Q: What surface does this minibinder cover on its target, a catechol 2,3-dioxygenase-like lactoylglutathione lyase family enzyme from Flavobacteriaceae?

The target is: MSLLYKRITLCVADLERSLTIYRDILGFTINYIQPSEKDSFSYPVFNIPNEADLNFATMDSPTQERTFALTEIKGVPLPKQEGIHMTASVIKVDDLADVISKIKDLGLKTTDVKTDENDYATFIEQAFIDYDGHLIVLYQLMEKI

The starting binder is: VQDVLRRLKSGAPNNPKAKALYDLVVANLRAEGISLKSESAAAKRTVAESIKEFARRKGMSVNAALEIIYGGYRQ

A: It covers several strands and adjoining loops, mainly using its third and fourth helices. The target offers Tyr120, Ala121, Leu141 and Ile145 alongside charged residues such as Lys92, Asp119 and Glu143. All structures and binding outcomes here are computed, and none is measured.

Q: Each round alters the parent, the best binder so far. In the binder's fourth helix, Asn63 hydrogen-bonds to the target's Lys92, Glu143 and Leu141 backbone. What does Asn63 to Asp do?

A: It is predicted to impair binding. Asp forms a salt bridge with Lys92 but loses the other bonds, probably because its side chain cannot donate hydrogen bonds and repels Glu143.

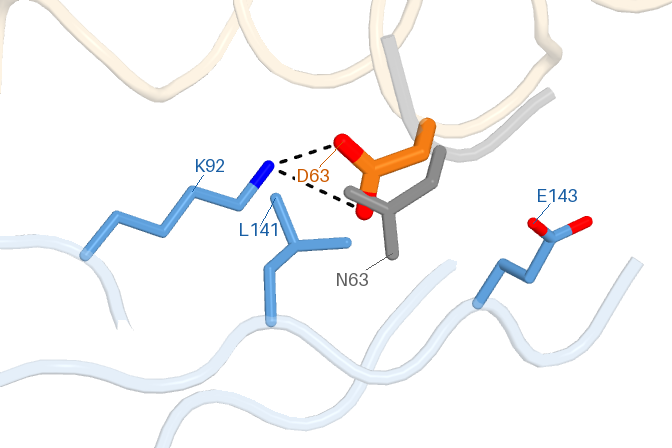
Asn63 to Asp near Lys92, Leu141 and Glu143, with the old side chain gray, the new one orange and target residues blue. Dashes in these pictures mark polar contacts in a single prediction; the description keeps to bonds found in a majority of the models.

Q: Lys44, in the third helix, forms a salt bridge with the target's Asp119, and the tail's Arg74 grazes Glu125 and Val137. What about Lys44 to His with Arg74 to Leu?

A: Predicted binding is reduced. His hydrogen-bonds to Asp119 and Tyr120, and Leu rests against Glu125 and Tyr139. Losing the salt bridge, and a backbone bond from the binder's Asn63, may outweigh these contacts.

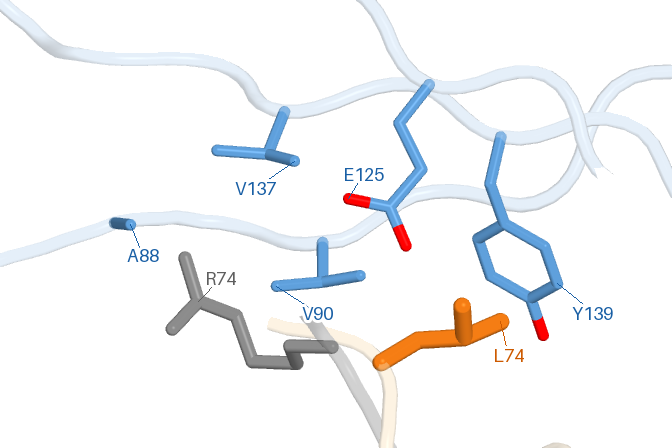
Arg74 to Leu near the target's Glu125, Val137 and Tyr139.

Q: Tyr70, in the fourth helix, hydrogen-bonds to the target's Asn118 and touches Ala121. And Tyr70 to Val?

A: This brings a predicted gain and becomes the parent. Val meets Ala121, Phe123 and Leu141, a nonpolar patch that may suit it better than Tyr. The binder's Arg7 also gains a salt bridge with the target's Asp116.

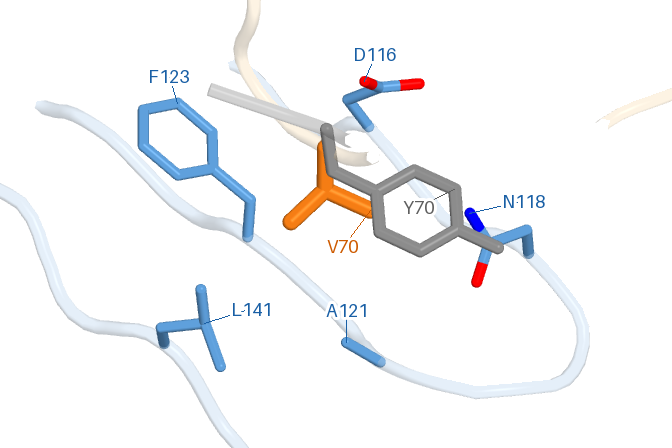
Tyr70 to Val near Asn118, Ala121, Phe123 and Leu141, with the old binder laid onto the new pose.

Q: Glu67, in the same helix, pairs with the target's Lys92 and hydrogen-bonds to Tyr139, while Gly71's backbone bonds to Asp116. How do Glu67 to Trp and Gly71 to Leu fare?

A: The predicted loss is large, with no reliable placement of the binder. Removing the charge pair or adding bulk could each be responsible.

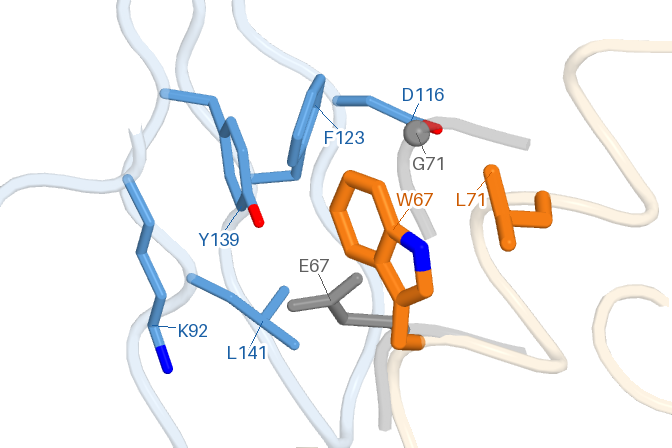
Glu67 to Trp and Gly71 to Leu near Lys92, Asp116 and Tyr139.

Q: Asn63 retains its hydrogen bonds, and the tail's Gly72 has no lasting target contact. What of Asn63 to Thr with Gly72 to Asp?

A: The predicted effect is strongly negative. Thr still bonds to Glu143 but not to Lys92 or the Leu141 backbone, and Asp72 finds no partner. As with Asp63, an incomplete network may be the cause, though replacing the flexible Gly could also matter.

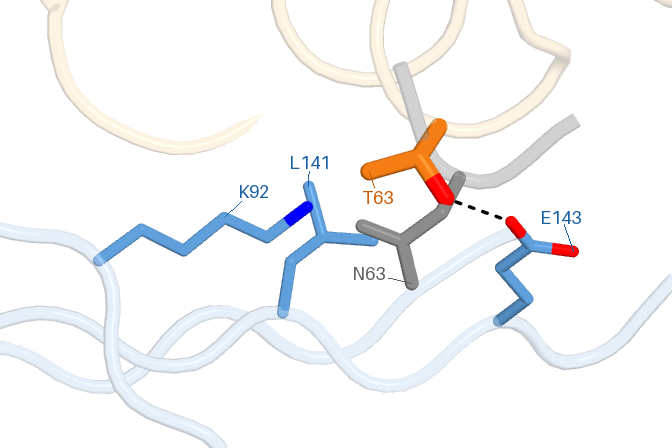
Asn63 to Thr near Lys92, Leu141 and Glu143.

Q: Ile69, in the fourth helix, touches the target's Tyr120 and makes a backbone bond to Asn118; the terminal Gln75 brushes Phe123. What follows from Ile69 to Phe and Gln75 to Glu?

A: Predicted binding is essentially unchanged, so the parent stays. Phe keeps the Tyr120 contact, while Glu sits near the like-charged Glu125, apparently at little net cost.

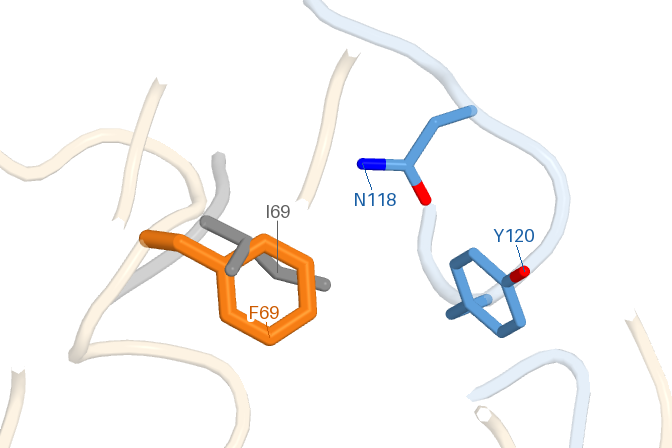
Ile69 to Phe near Asn118 and Tyr120.

Q: Val70 lies against the target's Ala121, Phe123 and Leu141, and the tail's Tyr73 has no consistent partner. What about Val70 to Leu with Tyr73 to Thr?

A: Predicted binding is improved, and both carry forward. Leu spans Asp116, Glu117, Asn118, Ala121 and Phe123, whereas Thr only skims Phe123 and Glu125. The binder's Asp3 also gains a hydrogen bond to Asn118. Leu's longer reach plausibly helps, but neither replacement is tested alone.

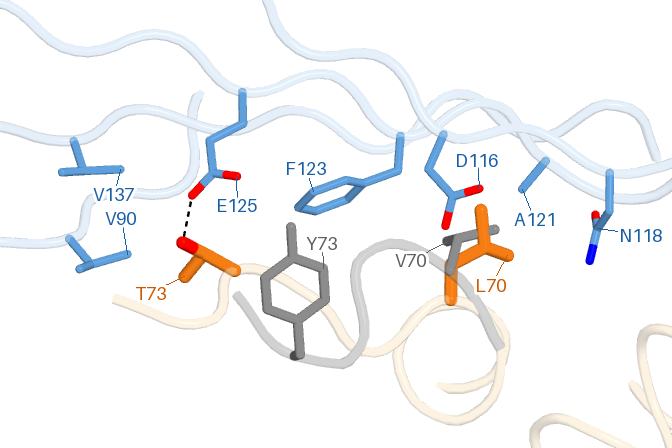
Val70 to Leu and Tyr73 to Thr near Asp116, Asn118, Ala121, Phe123 and Glu125.

Q: With Glu67 paired to the target's Lys92 and Leu70 covering that patch, what do Glu67 to Lys and Leu70 to Arg do?

A: They are predicted to impair binding severely, leaving the pose uncertain. Lys would face another positive charge, and Arg would bring charge onto a partly nonpolar surface; either could be costly.

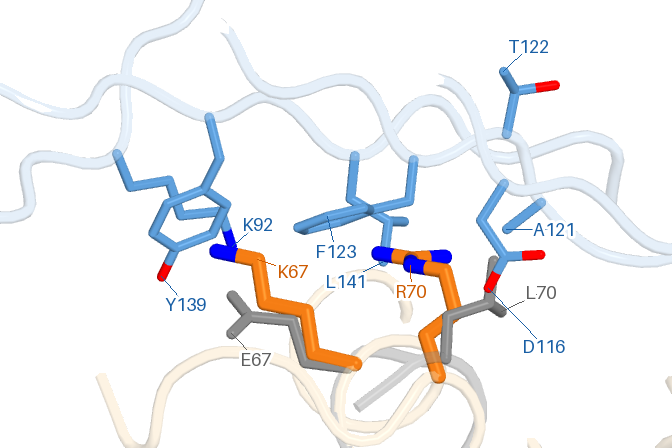
Glu67 to Lys and Leu70 to Arg near Lys92, Ala121 and Phe123, laid onto the earlier pose.

Q: Arg7, in the first helix, forms a salt bridge with the target's Asp116. And Arg7 to Pro?

A: A large predicted loss follows, with no dependable binding arrangement. Pro cannot keep the bridge and probably disrupts the helix too.

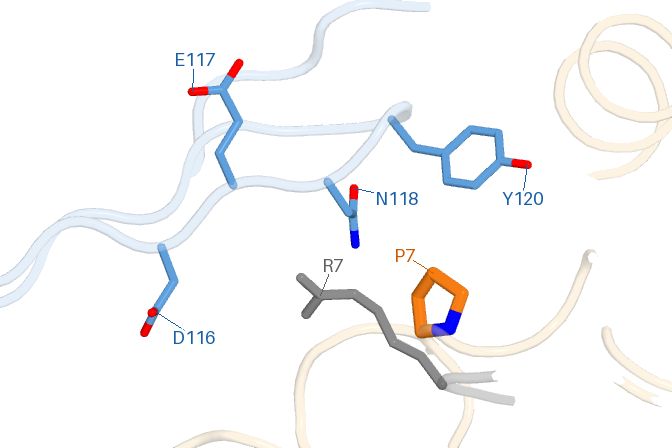
Arg7 to Pro near Asp116 and Asn118.

Q: Lys52, in the third helix, touches the target's Ile145. Leu66, in the fourth, nestles among Tyr120, Ala121, Leu141, Glu143 and Ile145. How do Lys52 to Glu and Leu66 to Phe fare?

A: Predicted binding is sharply reduced, and the binder's position is unresolved. Phe may fit Leu's enclosed space poorly, although the charge reversal could contribute.

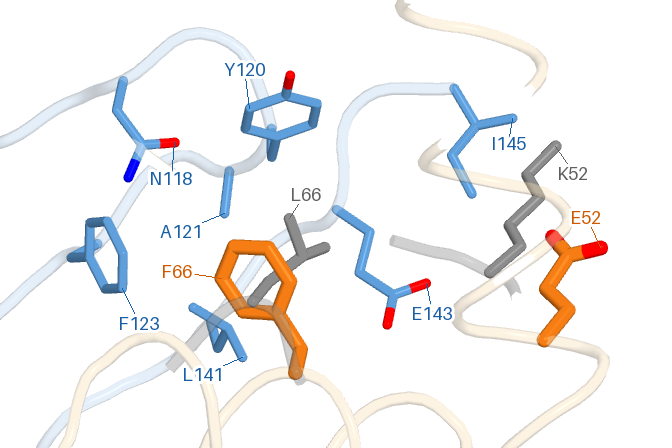
Lys52 to Glu and Leu66 to Phe near Tyr120, Leu141 and Ile145.

Q: Val62, in the fourth helix, sits against the target's Glu143 and Ile145. What of Val62 to Glu?

A: The predicted effect is strongly negative, and no convincing pose emerges. Glu likely repels Glu143 and makes a poor neighbor for nonpolar Ile145.

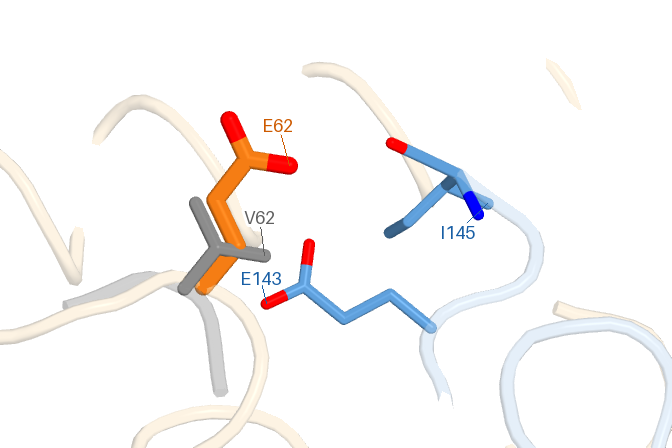
Val62 to Glu near Glu143 and Ile145, laid onto the earlier pose.

Q: Ala48, in the third helix, meets the target's Tyr120 and Ile145, and Glu67 bonds to Lys92 and Tyr139. What about Ala48 to Ser with Glu67 to Leu?

A: The pair gives a large predicted loss, with the placement in doubt. Ser adds polarity to a nonpolar contact, and Leu cannot make Glu's polar bonds, so either may be at fault.

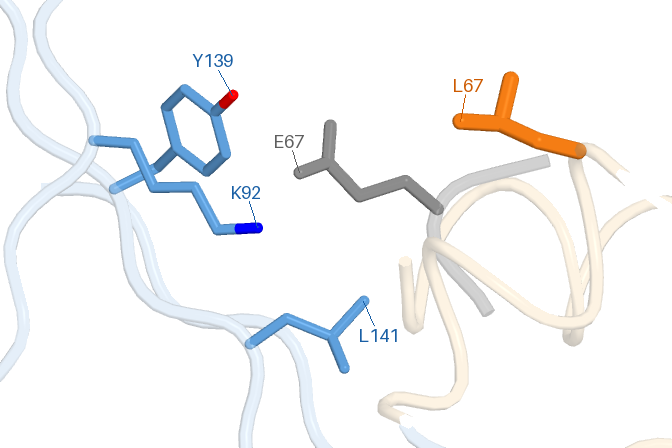
Glu67 to Leu near Lys92, Tyr139 and Leu141, laid onto the earlier pose.

Q: Lys44 pairs with the target's Asp119, and Leu66 fills the space between Tyr120 and Leu141. What do Lys44 to Leu and Leu66 to Val do?

A: They are predicted to impair binding greatly, and no pose is trustworthy. Leu44 cannot form the salt bridge, and the shorter Val may leave a gap.

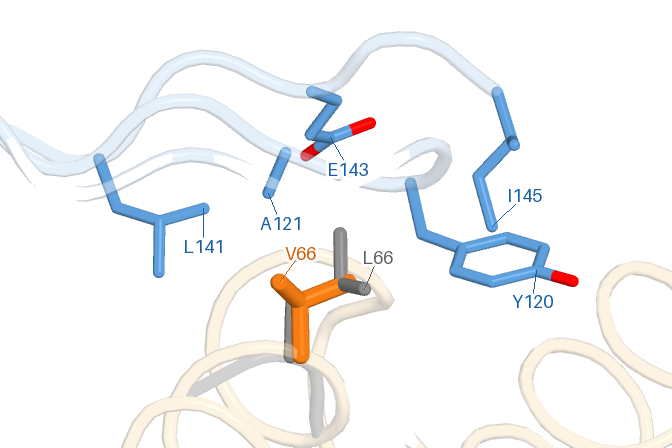
Leu66 to Val near Tyr120, Ala121 and Leu141, laid onto the earlier pose.

Q: In the tail, Thr73 grazes the target's Phe123 and Glu125, and Gln75 grazes Val90, Glu125 and Val137. And Thr73 to Arg with Gln75 to Val?

A: The predicted effect is positive, making this the parent. Val lies against Val137 and its backbone hydrogen-bonds to Glu125, while Arg has no stable partner. Val may anchor the tail, though its contribution is not isolated.

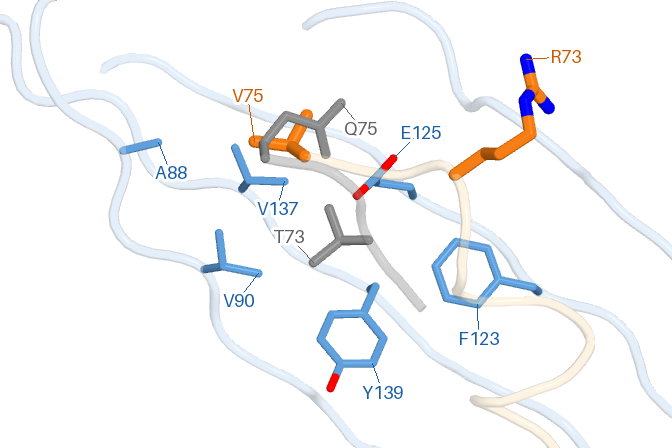
Thr73 to Arg and Gln75 to Val near Phe123, Glu125 and Val137.

Q: Ser38, in a loop, makes no regular target contact, while Leu70 reaches from Asp116 to Phe123. What of Ser38 to Asp with Leu70 to Val?

A: Predicted binding is greatly reduced, without a credible pose. Val70 serves in an earlier parent, so its shorter reach seems an incomplete explanation. Asp38 may contribute, but the contacts do not show how.

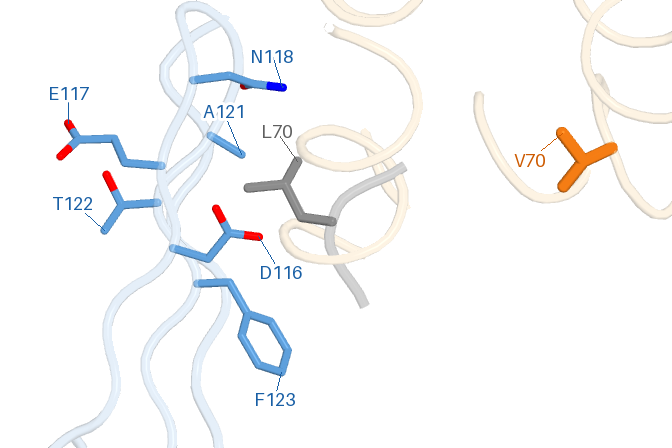
Leu70 to Val near Asp116, Ala121 and Phe123, laid onto the earlier pose.

Q: Lys44 still pairs with the target's Asp119, and Leu66 still lies between Tyr120 and Leu141. How do Lys44 to Met and Leu66 to Tyr fare?

A: There is a large predicted loss. Met touches Asp119 without a salt bridge, and Tyr misses Leu141 and Ile145. The binder's Ile51 and Lys52 also lose contact, suggesting that the ring pushes the third helix away.

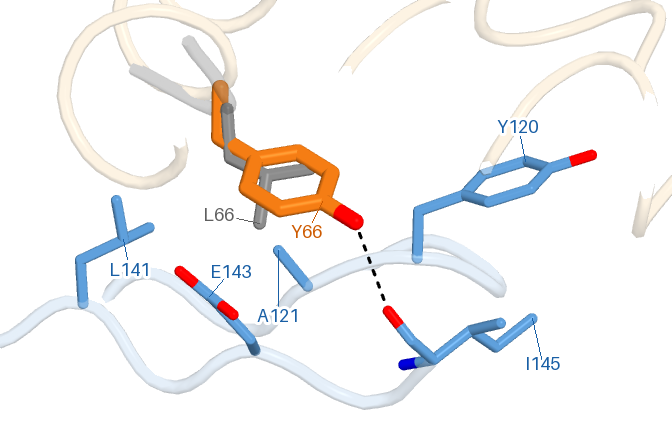
Leu66 to Tyr near Tyr120, Leu141 and Ile145.

Q: Lys52 touches the target's Ile145, and Gly71 now has no steady partner. What about Lys52 to Met with Gly71 to Trp?

A: Predicted binding is about the same, and neither is kept. Met only brushes Ile145. Trp covers Asp116 through Asn118, Ala121, Phe123 and Leu141, but the binder's Leu70 loses Glu117 and Asn118, so Trp may largely take over surface already covered.

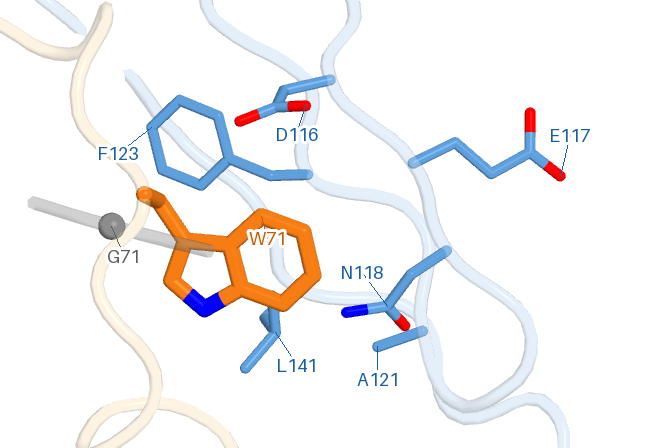
Gly71 to Trp near Asp116, Asn118, Phe123 and Leu141.

Q: Which design is best overall?

A: The one carrying Tyr70 to Leu, Tyr73 to Arg and Gln75 to Val. It shows a large predicted gain over the start, with a confidently modelled interface.

Its sequence is: VQDVLRRLKSGAPNNPKAKALYDLVVANLRAEGISLKSESAAAKRTVAESIKEFARRKGMSVNAALEIILGGRRV

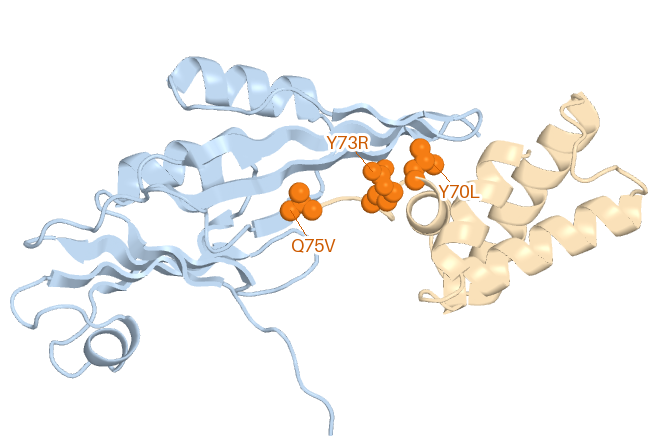
The final complex, with the target pale blue, the binder pale orange and side chains differing from the start as orange spheres.

Q: What does this target want from a binder?

A: The predictions favor nonpolar binder residues around the target's Tyr120, Leu141 and Ile145: Ala48, Ile51, Val62 and a snug Leu66. They favor an aliphatic side chain at position 70 against Ala121 and Phe123, and possibly Val75 against Val137.

Around these, they favor Asn63, which both donates and accepts hydrogen bonds, and three salt bridges: the binder's Arg7, Lys44 and Glu67 with the target's Asp116, Asp119 and Lys92, respectively. The evidence at positions 44, 48, 66 and 67 comes only from paired replacements and is less certain.

They disfavor acids at 62 or 63 beside the target's Glu143, proline at 7, resizing Leu66 and giving up those salt bridges. Extra bulk offers no predicted benefit when it mostly covers surface the binder already reaches.